# Fitting a minibinder to phosphoglycolate phosphatase

How does a small protein hold a surface where greasy rings lie among amides and charges? It has to cover the nonpolar parts without stripping the polar groups of water and leaving them unpaired. That was the problem posed by this site on a bacterial phosphoglycolate phosphatase.

Here is the target: MFRLLIFDLDGTLIDSRQDLVNAVNQARAELGLPPIPDQLIASYVGDGAPVLIRRALGPEADEQDVQRALQFFLDYYAEHKLDFTRAYPGVEEALGRLASLQMKMAVLTNKPVGISQAILEGLGLARYFFAVYGGNSFPYKKPHPIGVETLCQQAGVPPEQCLLVGDSAVDVRTARNAGVKVCGVTYGFQPETFKQEPPDWLVNSLLELADLLAASSSSR

And here is the starting binder, 68 residues long: MPPMTPEEREEFDRELEALLREFYAARGIDMDDIDGFDFADFDPDDPLDRAEDEAARAFLRRWREKRR

All structures and binding effects were calculated, with none measured at the bench. The binder met the target with two helices, the loop between them and its N-terminal tail. Each trial made replacements in the best design so far, which we will call the reference. Residues belong to the binder unless assigned to the target.

## The connecting loop and the helix faces

Trial 1 combined M1→H, D38→L, F42→Y and L60→T. Versus the starting reference, it was predicted to bind worse. In the loop, D38 had formed a salt bridge with target R54, which leucine cannot do, and F42 had rested on target Y140 and H144. The variant could not be placed reliably, so its contacts were unknown.

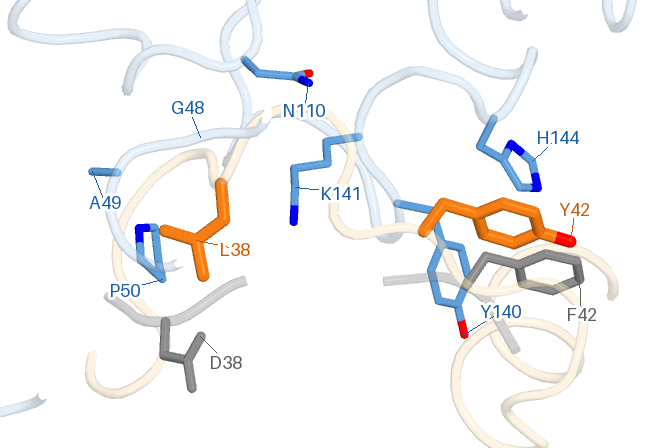
D38→L and F42→Y on the earlier pose, with old side chains gray, new ones orange, and target residues including P50, Y140 and H144 blue. Throughout, dashed lines are the polar contacts of just the one model drawn; a bond that most other predictions lack is treated as absent in the text.

With L16→T and L60→T, the modelled grip was looser than before. L16 in the first helix had covered target F138, and L60 in the second had covered target I146 and T150. Short, polar threonines may have covered these surfaces poorly, though no dependable pose showed it.

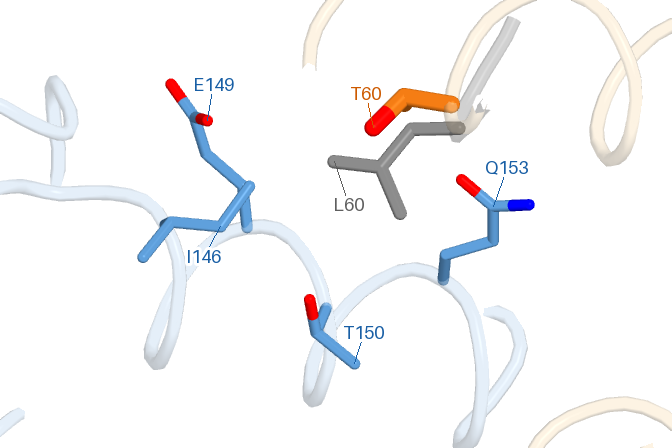
L60→T on the earlier pose, beside target I146, E149, T150 and Q153.

Checked in silico, F39→I with L60→F looked like a downgrade. The loop gave up a ring that had lain on target G135 and N136, while position 60 gained bulk. Both stayed hydrophobic, suggesting that shape mattered, but the new arrangement was uncertain.

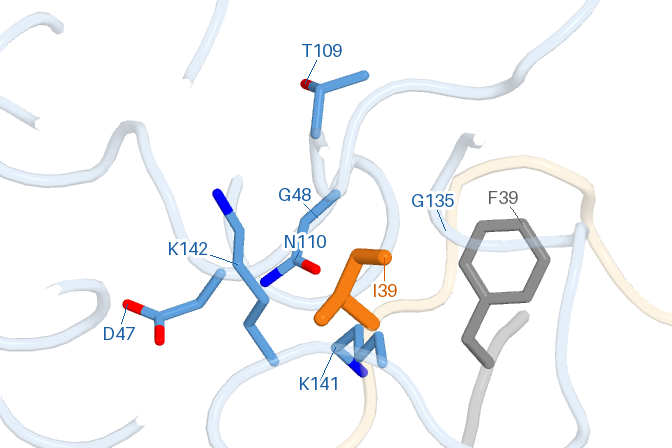
F39→I on the earlier pose, near target N110, G135 and K141.

Once F12→H was introduced alone, the predicted interaction weakened. F12, in the first helix, had leaned on target T150 and Q154. A smaller, more polar ring perhaps packed less well here, although no trustworthy pose emerged.

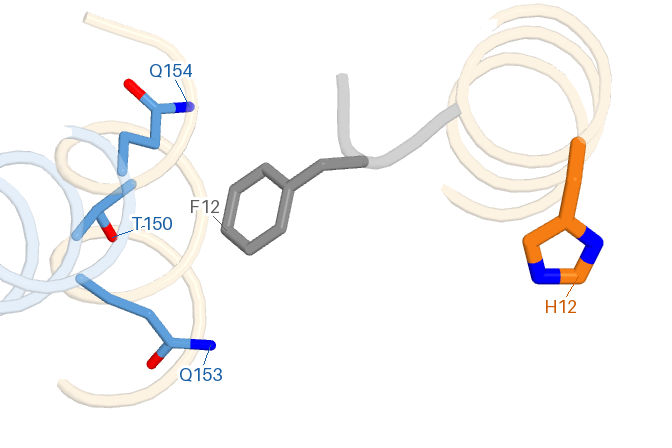
F12→H on the earlier pose, with target T150, Q153 and Q154.

Trial 5 joined F12→H to L20→R, F23→V and E52→P. Against the reference, it was predicted to bind better, and all four replacements were carried forward. H12 hydrogen-bonded to target Q154, and the long R20 added target S137 to leucine's contacts with target F138 and P139. V23 still touched target P139, while P52 traded a hydrogen bond to target Y140 for packing. Since histidine alone had hurt, its companions apparently outweighed its cost or changed its setting.

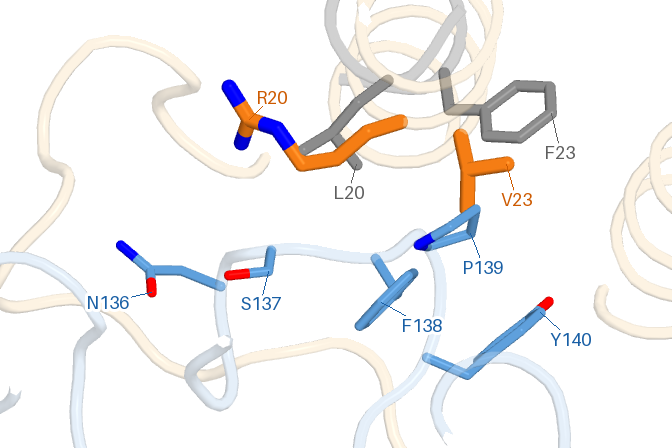
L20→R and F23→V beside target S137, F138 and P139.

The variant with M1→T, V23→F, L60→Q and W63→N had a far looser computed grip. M1 had touched target G156, V23 target P139, and L60 target I146 and E149, while W63 only grazed target Q153. Losing leucine 60 was again a suspect, but four replacements and no reliable pose left the cause open.

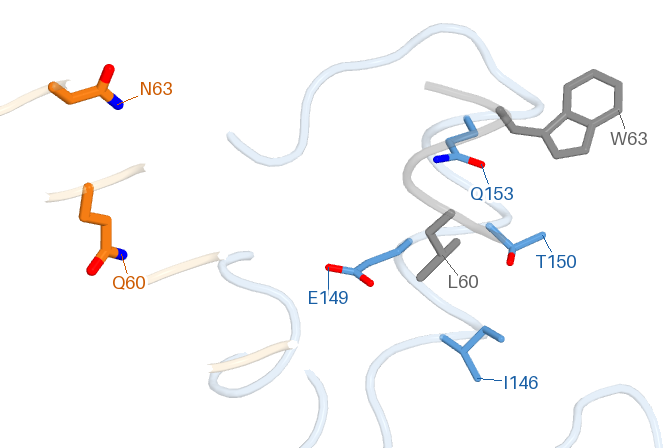
L60→Q and W63→N on the earlier pose, near target I146, E149 and Q153.

## Around the target's aromatic residues

In silico, D13→M with D41→E looked like an upgrade, and it became the reference. D13 in the first helix had scarcely reached the target, whereas M13 settled against target Y133, S137 and F138. A flexible, nonpolar chain plausibly suited those rings better than a carboxylate. In the loop, E41 lay against target K141 where D41 had made a salt bridge. Neither replacement was tested alone.

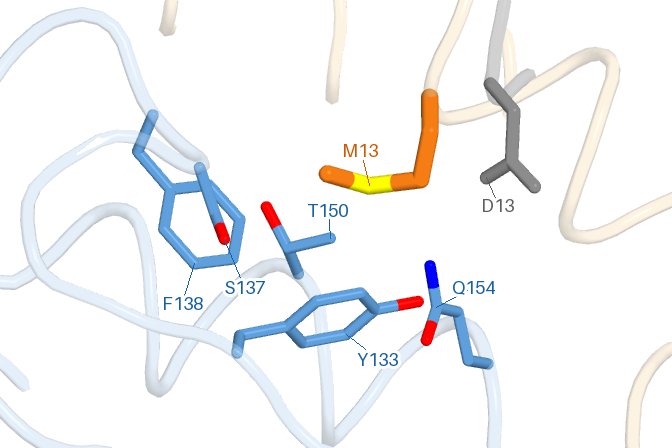
D13→M among target Y133, S137 and F138.

Once P52→K entered the second helix, the modelled interaction strengthened, and the lysine was kept. Both residues rested on target Y140, so the contacts did not explain the gain. Removing a proline may have helped the helix.

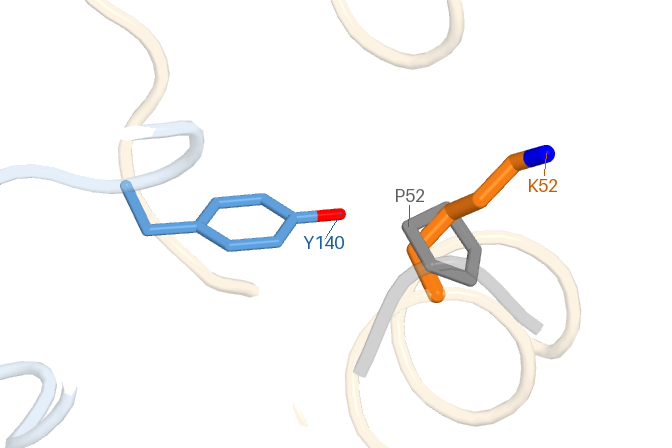
P52→K beside target Y140.

Versus this new reference, R20→Q with V23→Y was predicted to bind far worse. R20 had hydrogen-bonded to the backbone of target N136 and stretched across target F138 and P139. Glutamine bonded to the backbone of target F138 instead, packing only against target P139. V23 had by now been touching target Y140, but tyrosine found no steady partner. Reduced coverage of this target loop was a likely cause.

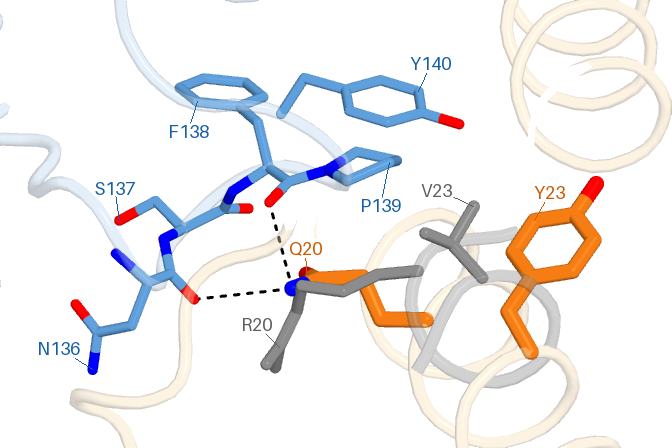
R20→Q and V23→Y along target N136 through Y140.

## The tail and the target's helix and loop

With P3→V, M4→N, R64→S and R67→L, the expected grip was far looser. In the tail, V3 kept target K104 but lost target A155. N4 preserved the backbone hydrogen bond to target Q154 but lost methionine's contact with target Q153. Positions 64 and 67 were marginal before and after, which pointed tentatively to the tail.

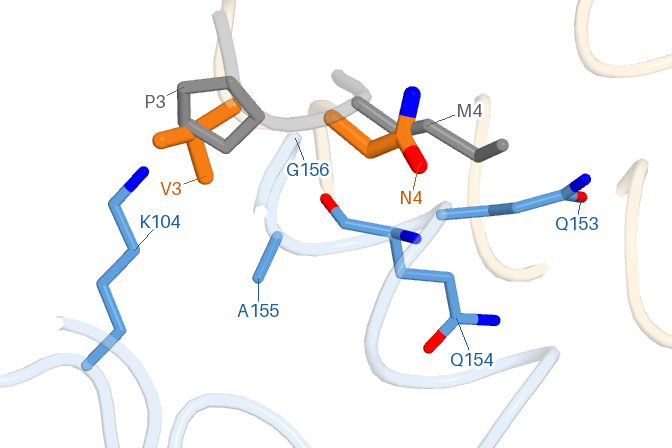
P3→V and M4→N near target K104, Q153, Q154 and A155.

Checked computationally, F42→I with L60→A looked like a large downgrade. Isoleucine kept target Y140 but lost target H144, and alanine no longer reached target I146 or E149. The binder shifted, and P3, H12 and M13 lost contacts too, suggesting that one or both of the larger side chains had braced the whole interface.

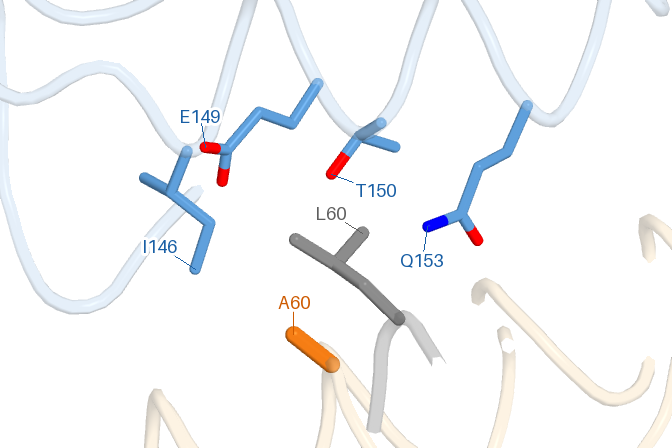
L60→A facing target I146, E149 and Q153.

Once T5→S, H12→F, V23→A and D53→F went in, the predicted interaction weakened greatly. Phenylalanine could not reproduce H12's hydrogen bonds to target Q153 and Q154, nor D53's to target H144, although F53 did lie against target Y140 and H144. A23 lost target Y140, and position 5 had no steady contact either way. The polar losses may have mattered, but none was isolated.

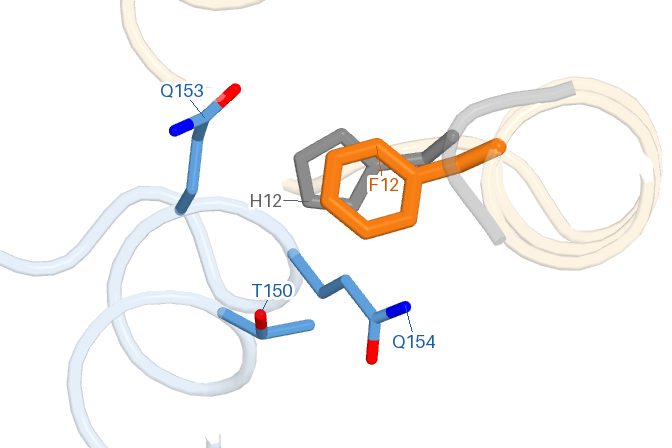
H12→F beside target T150, Q153 and Q154.

Compared with the reference, the combination of R20→L, A40→M, F42→S and R67→Q was computed to bind far worse. L20 lost the hydrogen bond to target N136, M40 lost alanine's backbone pairing with target K141, and S42 lost target H144. R67 had been peripheral. The pose moved, perhaps because several holds on one target loop went together.

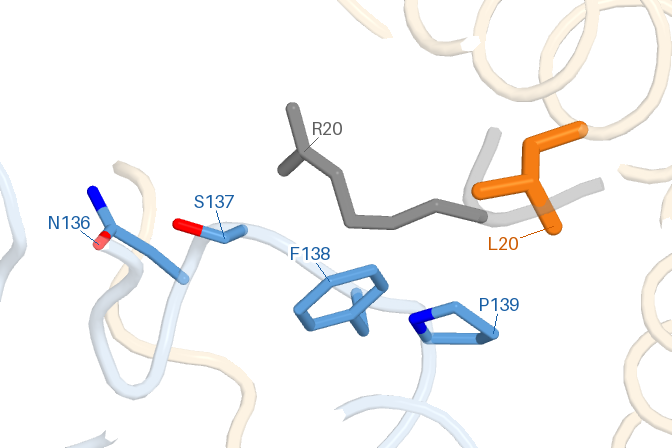
R20→L against target N136, S137, F138 and P139.

The variant carrying P3→L, R9→I, L19→I and F42→L had a much looser predicted grip. L3 touched target F130 instead of target K104 and A155. In the first helix, I9 lost target F130 and I19 lost target P139. L42 kept both of phenylalanine's partners, but nearby A40 lost its backbone bond to target K141, so the damage seemed widely spread.

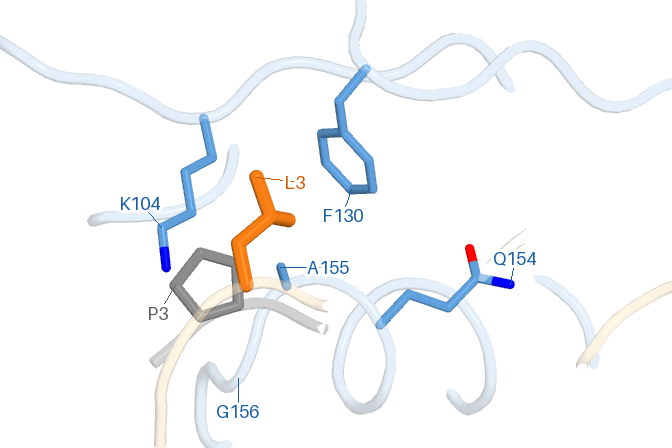
P3→L among target K104, F130 and A155.

## Helix side chains and the loop across target K141

Run through the calculation, L16→V looked like a wash, and leucine stayed. Valine gave up target I146 but still covered target F138 and P139, which was apparently enough.

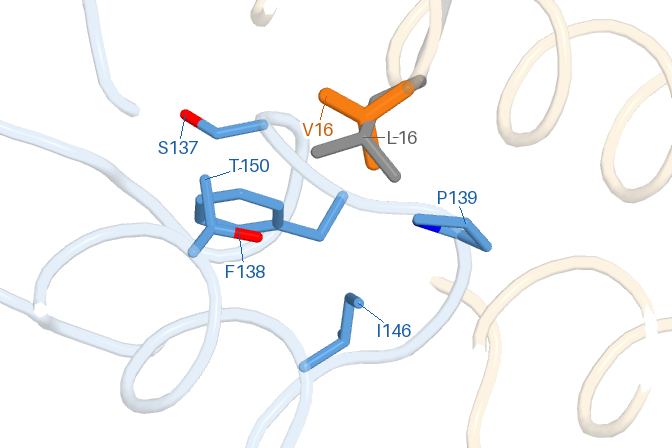
L16→V beside target F138, P139 and I146.

Once V23→F and F39→L were introduced, the computed interaction weakened. F39 had nestled against target P112, G135, N136 and K141, whereas leucine met target P50 instead, and neighbouring A40 lost its backbone bond. F23 made no lasting contact. The ring at 39 may have helped seat the loop.

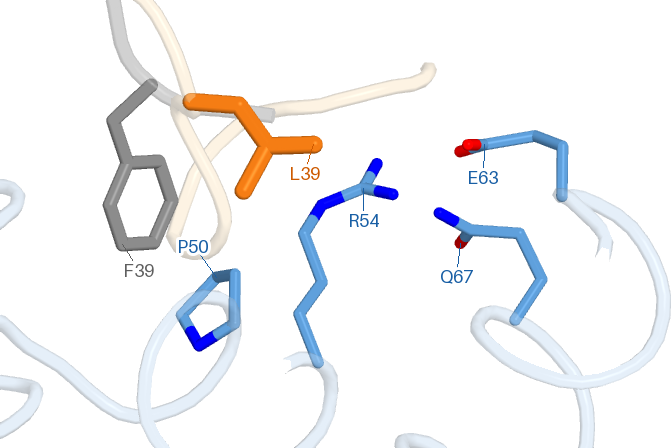
F39→L with the old binder laid onto the new pose, near target P50 and R54.

Versus the reference, R57→K was predicted to bind about equally well, and arginine stayed. The second helix lost its salt bridge to target E149, and lysine found no steady substitute. That bridge probably contributed little, as is common where water competes for the charges.

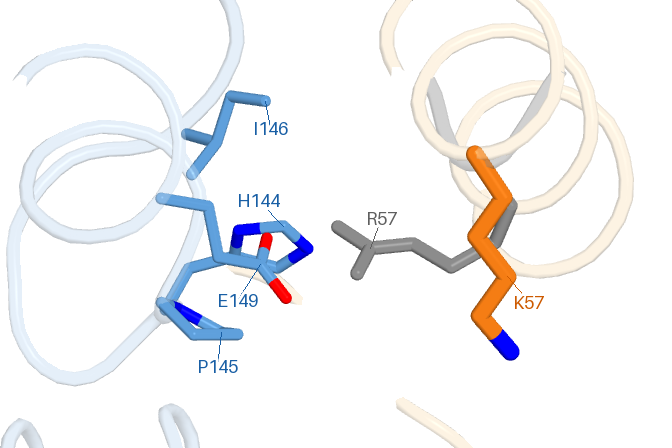
R57→K near target H144, I146 and E149.

With F39→V and E41→R, the modelled grip was looser than before. Valine lost the ring's contacts and merely brushed target P139. Arginine kept little contact with target K141, possibly through charge repulsion. A new salt bridge from D38 to that lysine evidently did not compensate.

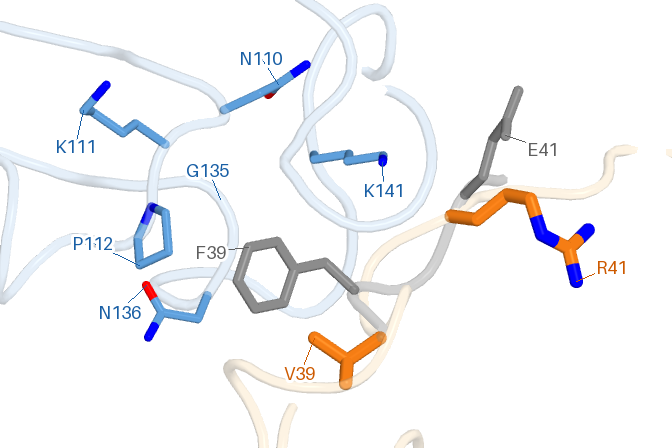
F39→V and E41→R near target P112, G135, N136 and K141.

## The whole interface

The best design came from trial 8 and was predicted to bind far better than the start, with a confidently modelled interface. It carried F12→H, D13→M, L20→R, F23→V, D41→E and, by way of proline, E52→K.

Its sequence was: MPPMTPEEREEHMRELEALRREVYAARGIDMDDIDGFDFAEFDPDDPLDRAKDEAARAFLRRWREKRR

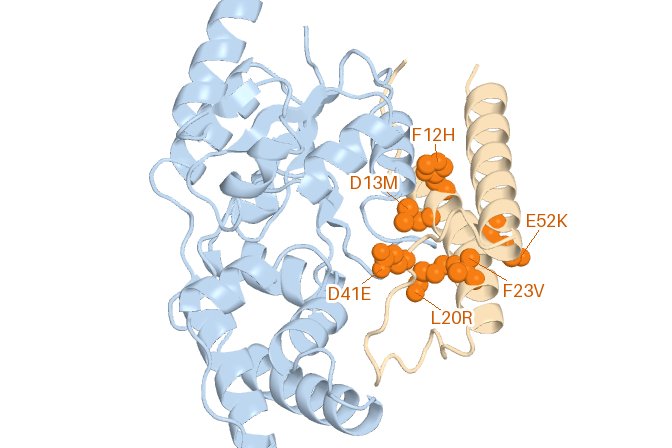
The final complex, with the target pale blue, the binder pale orange and side chains that differ from the start as orange spheres.

So what did this target want? The predictions favored nonpolar cover for target Y133, F138 and P139, supplied by M13, L19 and either leucine or valine at 16. They favored polar side chains that both packed and hydrogen-bonded: R20 along the target loop, and H12 at the target's glutamines, though histidine succeeded only with accompanying replacements. Beside target Y140, lysine outperformed proline at 52.

The favored design also kept P3 and M4 in the tail, phenylalanines at 39 and 42, A40's backbone pairing, D53 at target H144 and L60 over target I146. That evidence came from combined replacements, so individual contributions remained uncertain. With the same caution, the predictions argued against rings at 23, smaller residues at 39 or 42, shortening R20 and replacing L60. The salt bridge at 57 appeared dispensable.